A tryptophan sits in a surface loop of a lactadherin-like protein from Dendronephthya gigantea, flanked by a tyrosine and a lysine. It belongs to a site built from loops rich in aromatic and basic side chains, which is the target of an 86-residue minibinder. All structures here are computed, and every verdict on binding is a prediction from a modeled interface, with nothing measured.

The target sequence: MVNTIPCKAGEKTLGVEDNKKVKDSQLTSSSYWKTSHSAAYGRVFNHSGKWGRGWRAGIDNKNQWIQVDLGEKEVVSGIATQRGRYYQNHDHACLVKTYSVEHSLNGTTFESYKDGGVDKIFDGNSDYKTIVKNVLFPPITARYIRIHPVSWHVNICMRIELYGCY

The starting binder: MKSYEERLEELFEKAKNVKTQKDFDDIMDEFEDFGDFLIKKLGFKEDTAWKAYNKFGNVVHYFLKTGDKSGFKETKEKILEIIRND

Predicted starting complex, target first:
């Protein structure tokens, strides 16, 4: 074991940004606001939307999640998150401040990503422009990844990317 | 030109008929137009408009999911207060 060893053969994006690599049908969520804020819009750098961008949960509580079905088992080494956006005022964008992660091989039995026996709480976004990447150490072998907002500003909204090992 | 009070009342009357996700999408698009009216025609702050948007959307989304519109009257009064305290 080494606490911070990166992927030995390098790290790659798993392609959530690109709907040709991770199709819209592979993104789902516990709930969503408008259809234009459904999980399929929860990809980093998605700019569609007039009064908001990204996935927005239909209900702002701790029971919400966005899920990526990677289509096959992958070694998942990282998560990047980006704020949503409300209207033109950058200072009042919704964002997820902290989140936990679940993962699954079959899409029905999920395991929490833990640190020291408790759910790992990752620091997400805290400003209107920074994309925040968190490393999963150890990496996860999973097909399905769920991101569970734990705290947020204004509303639960986010855009995501996943990283994996070559 | 209708007042923002009249337009808000009309939006809540239409909201009583929201039954599907498409209905919700449509009425929230209408509320976005109302929010643009508040900002661009009446000069209200963007923060005021999106607070109104969120309150309206939350109570109508709850109605979409549960059938419970009992919060409509109180939410309308809260939105009017938000706008008036701009």
């Amino acid at each position: 074991m080494v606490n911070t060893i990166p992927c030995k053969a390098g790290e790659k994006t798993l392609g959530v940004e690109d709907n040709k690599k991770v199709k819209d049908s592979q993104l789902t969520s516990s709930s969503y606001w408008k259809t234009s804020h459904s999980a399929a819009y929860g990809r980093v750098f998605n700019h569609s939307g007039k009064w908001g961008r990204g996935w927005r949960a239909g209900i702002d509580n701790k029971n919400q999640w966005i899920q990526v079905d990677l289509g096959e088992k992958e070694v998942v080494s990282g998560i990047a998150t980006q704020r949503g956006r409300y209207y033109q005022n950058h200072d009042h964008a919704c964002l997820v401040k902290t989140y936990s992660v679940e993962h699954s091989l079959n899409g029905t039995t999920f395991e929490s990503y833990k640190d020291g026996g408790v759910d790992k709480i990752f620091d997400g976004n805290s400003d209107y422009k920074t994309i925040v990447k968190n490393v999963l150490f150890p990496p996860i072998t999973a097909r399905y990844i769920r991101i569970h907002p734990v705290s947020w500003h204004v509303n639960i909204c986010m855009r995501i990317e996943l990283y994996g090992c070559y | 030109m209708k007042s923002y009070e009249e337009r808000l009342e009309e939006l809540f009357e239409k909201a009583k008929n929201v039954k599907t996700q498409k209905d919700f999408d449509d009425i929230m698009d209408e509320f976005e137009d109302f929010g643009d009216f508040l900002i661009k025609k009446l000069g209200f702050k963007e923060d005021t408009a999106w607070k109104a948007y969120n309150k309206f959307g939350n109570v109508v989304h709850y109605f979409l999911k549960t059938g419970d519109k009992s919060g409509f009257k109180e939410t309308k009064e809260k939105i009017l207060e938000i706008i008036r305290n701009d």

The binder's second and third helices face the site, where that tryptophan is W33. Each variant is made from the running best, at first the starting binder, and compared with it.

Would the D29N variant be a stronger or a weaker candidate for binding the target? Neither; it is predicted to be about equivalent. The binder's D29, on helix 2, forms a salt bridge with target K34, and asparagine offers a hydrogen bond in its place. A neutral polar partner seems sufficient here. The swap is not kept.

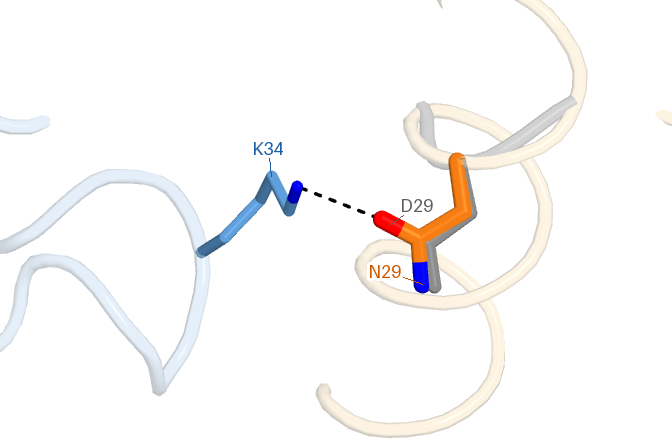
D29N beside target K34, with the old side chain gray, the new one orange and target residues blue, as in all the close-ups. The close-ups each come from a single predicted structure, whose polar contacts are dashed; the text follows the consensus of the predictions, so the two can differ.

Do D36I and N54I together hurt or help? They hurt predicted binding badly, leaving no reliable pose. On helix 2, D36 pairs with target K50 and hydrogen-bonds to target W51, while N54 on helix 3 hydrogen-bonds to target R56, Y86 and N155. Isoleucine's side chain can do none of this, though the blame cannot be divided between the swaps.

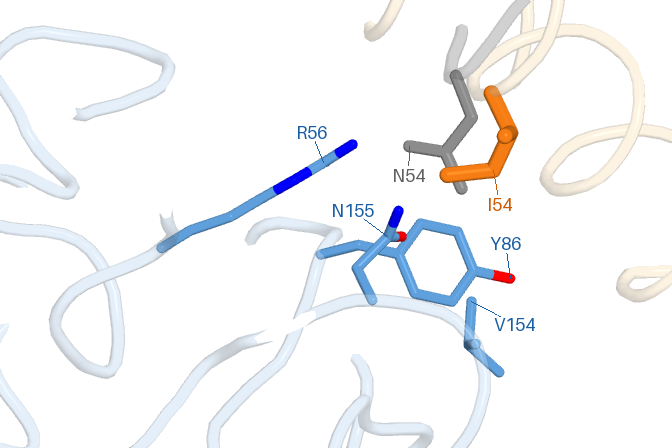
N54I with target R56, Y86, V154 and N155.

If Q21H and M28Y were adopted, would they be worth keeping? No, predicted binding declines steeply, and the binder's placement becomes uncertain. On helix 2, Q21 rests against target Y32 and hydrogen-bonds to the backbone of W33, while M28 lies against target K34. Rings may fit this loop less well than flexible chains, but either swap could be responsible.

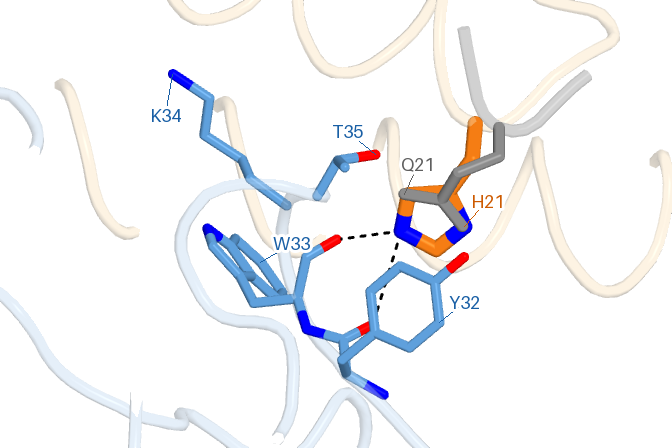
Q21H with target Y32, W33, K34 and T35.

Is the E46D variant worth synthesizing for tighter binding? Probably not; modeled binding looks unchanged. E46, in the binder's loop between helices 2 and 3, leans on target Y87. The shorter aspartate keeps that contact and also touches target N89, with no evident benefit, so the starting binder remains the running best.

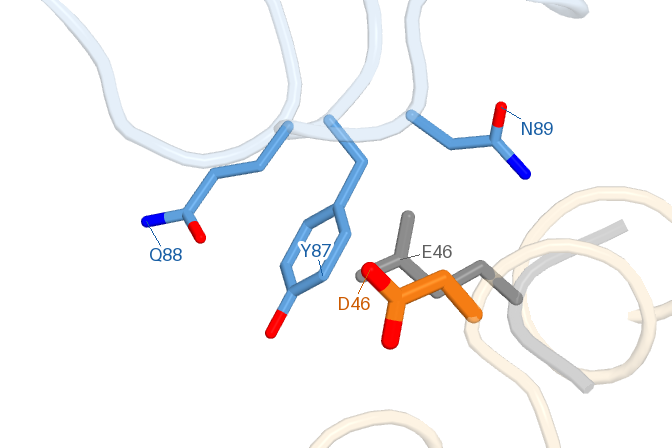
E46D with target Y87, Q88 and N89.

Does D25H help or hurt? It hurts greatly in the prediction, and no convincing pose emerges. D25, on helix 2, sits against target K34 and T35 and hydrogen-bonds to both the backbone and side chain of T35. A compact carboxylate suits such closely spaced donors, and a bulkier histidine probably cannot match its geometry.

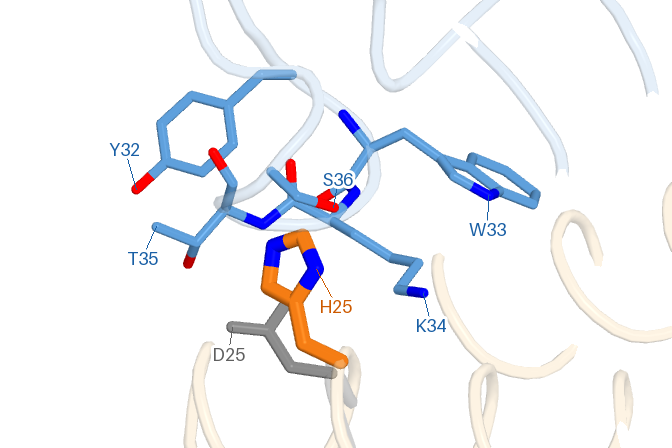
D25H, laid onto the earlier design's pose, with target Y32, W33, K34, T35 and S36.

Would Q21K make a stronger or a weaker candidate? Much weaker, the prediction suggests. Like glutamine, the lysine touches target Y32 and hydrogen-bonds to the backbone of W33, and it adds contacts with the Y32 backbone and with K34. These contacts do not explain the drop, although a positive charge next to target K34 may be unwelcome.

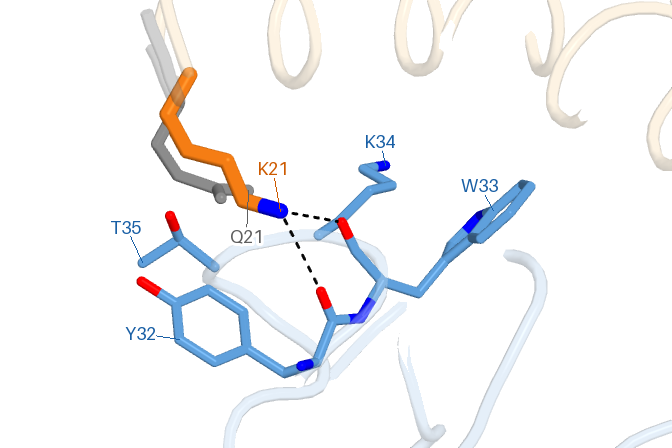
Q21K with target Y32, W33, K34 and T35.

Is Y53I a hindrance or a help? A hindrance to predicted binding. Y53, on helix 3, hydrogen-bonds to target W33 and nestles among W33, W51 and Y86, whereas isoleucine reaches only W51. The binder's I39 picks up contact with target W51, but its H61 loses a hydrogen bond to the backbone of target G58. The tyrosine's reach and hydroxyl may both matter.

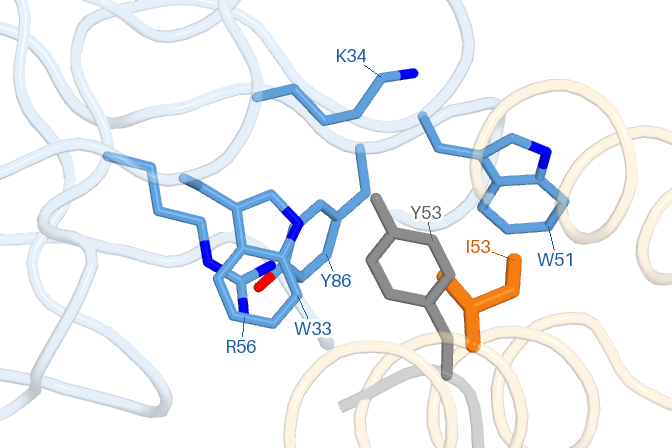
Y53I with target W33, K34, W51, R56 and Y86.

If E46S and N58Q were adopted, would they earn their place? Yes, modeled binding improves, and this variant becomes the running best. Serine in the binder's loop keeps the contact with target Y87 and adds a hydrogen bond to target N89. On helix 3, glutamine lies against target W33 as asparagine did. The new bond or the longer amide could be helping, but neither swap is tested alone.

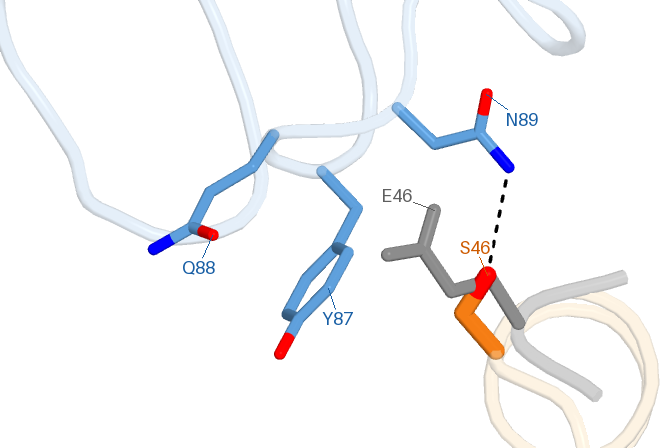
E46S with target Y87, Q88 and N89.

Is Q21L worth making if the goal is tighter binding? No, it is expected to bind far worse, and its pose is unreliable. Leucine cannot supply glutamine's hydrogen bond to the backbone of target W33. Since lysine makes such a bond and also fares poorly, the position seems to favor glutamine's particular shape and neutral polarity.

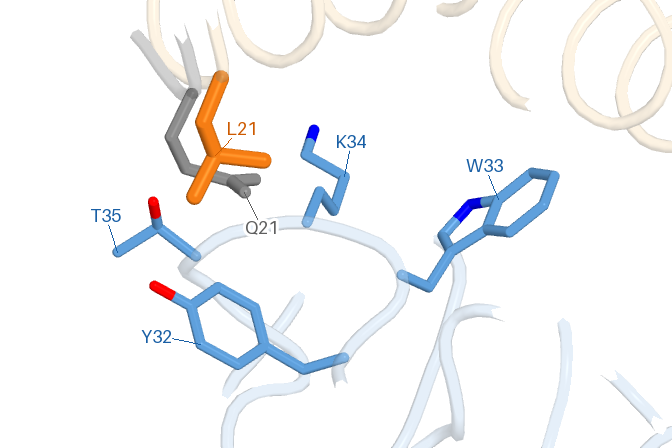
Q21L with target Y32, W33, K34 and T35.

Does H61Y help or hurt? It helps predicted binding and joins the running best. H61, on helix 3, touches target W33 and G58 and hydrogen-bonds to the backbone of target Y32 and G58. Tyrosine gives up those bonds but keeps the packing and extends it to target I59. Broader nonpolar contact apparently outweighs the lost bonds.

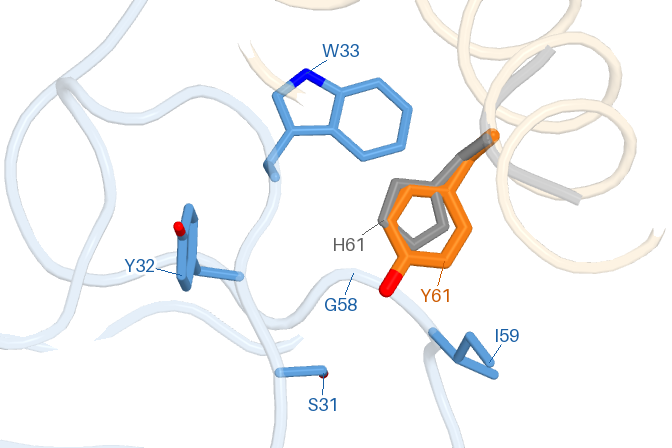
H61Y with target S31, Y32, W33, G58 and I59.

Would F24M with D29S be a stronger or a weaker candidate? Far weaker, as modeled. F24, on helix 2, lies against target W33 and K34, while methionine only grazes W33. Serine trades the salt bridge to K34 for a hydrogen bond. The binder's M28 now reaches W33, but its Q21 loses the bond to that residue's backbone. Because D29N was tolerated, the missing ring is the likelier cause, though this is not isolated.

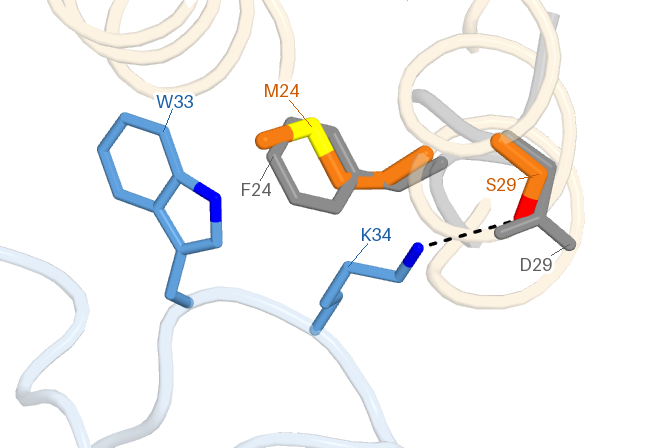
F24M and D29S with target W33 and K34.

Do F24L and I39Y hurt or help the binder? They hurt, with a large predicted loss. Leucine hardly meets target W33, and tyrosine finds no lasting partner where I39, on helix 2, touched target W51 and Y87. The binder also loses the bond from Q21 to the W33 backbone, the packing of D25 on target K34 and the salt bridge from D36 to target K50. Either swap might unsettle the helix's fit.

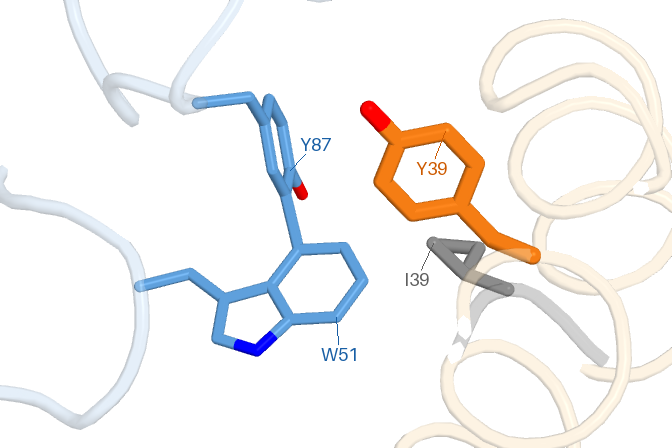
I39Y with target W51 and Y87.

If F24K were adopted, would it be worth keeping? No, computed binding falls sharply, and the binder has no dependable pose. Lysine removes the ring lying against target W33 and brings a positive charge near target K34. Along with the methionine and leucine variants, this suggests that the position needs a broad aromatic face.

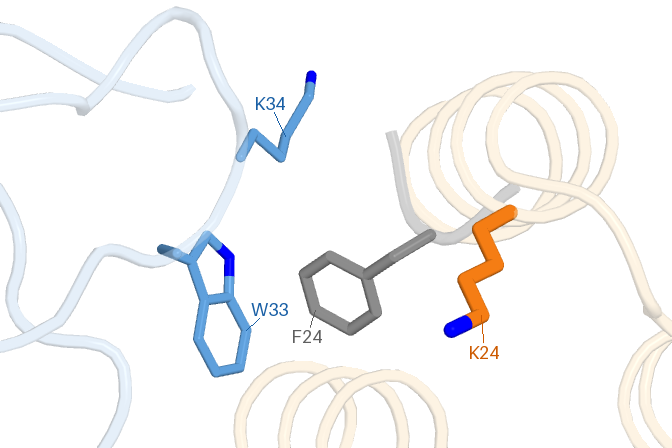
F24K, laid onto the earlier design's pose, with target W33 and K34.

Is W50P worth synthesizing for tighter binding? Yes, likely so: predicted binding improves, and it enters the running best. The binder's W50, early in helix 3, touches target W51, Y86, H92 and V154; proline keeps Y86 and H92 and adds Y87. Proline is often tolerated near the start of a helix, and its small ring may let the surfaces settle differently. The binder's A49 now meets target Y87, and its E32 and D36 hydrogen-bond to target Q88. In exchange, binder E32, D36 and D47 let go of target W51, K50 and H92, respectively.

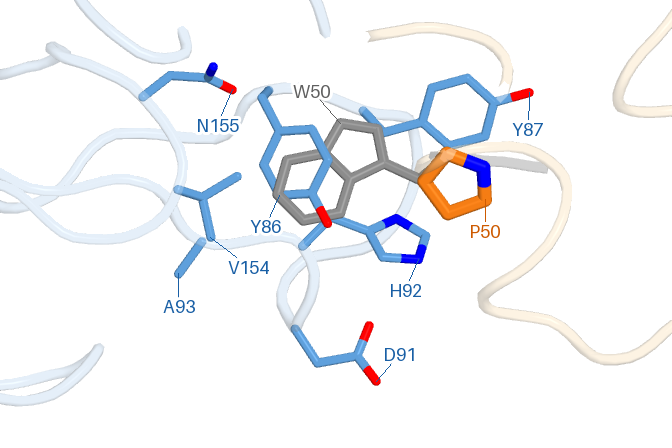
W50P with target Y86, Y87, D91, H92, A93, V154 and N155.

Does Y53F help or hurt? It hurts predicted binding. In the running best, Y53 packs against target W33 and Y87 and hydrogen-bonds to W33. Phenylalanine retains only Y87, and the binder's E32 loses its salt bridge to target K34. As with isoleucine, the link to W33 disappears, which points to the hydroxyl as important.

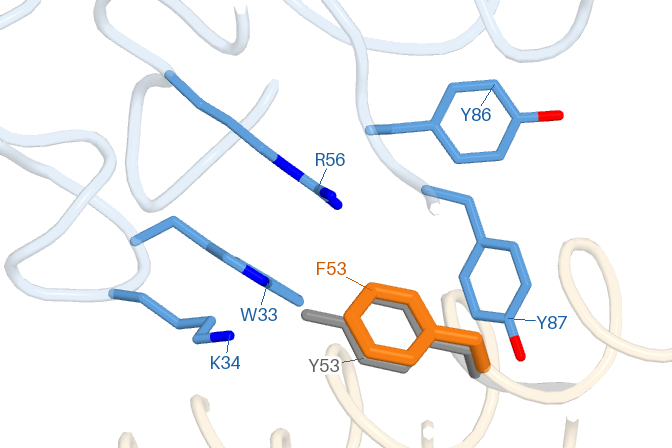
Y53F with target W33, K34, R56, Y86 and Y87.

Would G57W give a stronger or a weaker candidate? Much weaker, it seems, with no trustworthy modeled pose. The binder's G57, on helix 3, just brushes target W33. Glycine probably leaves room for that ring, and a tryptophan would crowd it.

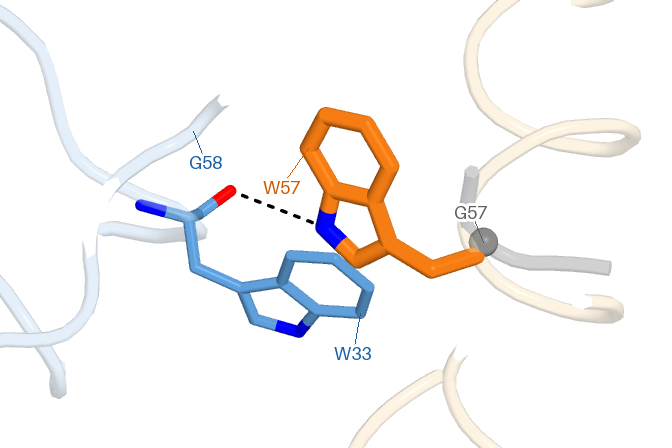
G57W with target W33 and G58.

The best design overall carries E46S, W50P, N58Q and H61Y. It is predicted to bind far better than the start, with a confidently modeled interface.

Its sequence: MKSYEERLEELFEKAKNVKTQKDFDDIMDEFEDFGDFLIKKLGFKSDTAPKAYNKFGQVVYYFLKTGDKSGFKETKEKILEIIRND

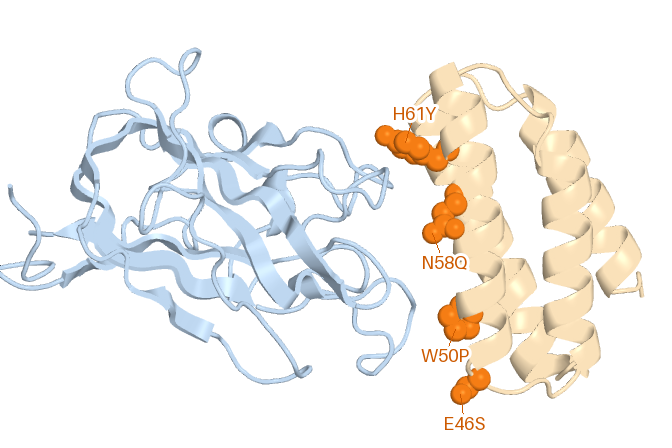
The whole final complex, with the target pale blue, the binder pale orange and side chains that differ from the start as orange spheres.

What does this target want from a binder? The predictions favor surrounding its W33 with an aromatic ring at binder position 24, a hydrogen-bonding tyrosine at 53, glutamine at 58 and tyrosine at 61, with glycine at 57 leaving room. Along the same target loop, they favor glutamine at binder position 21 for the backbone and aspartate at 25 for T35. Target K34 is met by the binder's M28, D29 and E32, although asparagine serves about as well at 29.

Across the site, the predictions favor proline over tryptophan at binder position 50, against target Y86, Y87 and H92. Polar side chains at 36 and 54 reach target Q88, R56 and N155. Serine at 46 is supported only in combination with glutamine at 58. The changes to avoid are lysine at 21 or 24, leucine at 21, histidine at 25, bulk at 57, isoleucine at both 36 and 54, and loss of the ring at 24 or the hydroxyl at 53.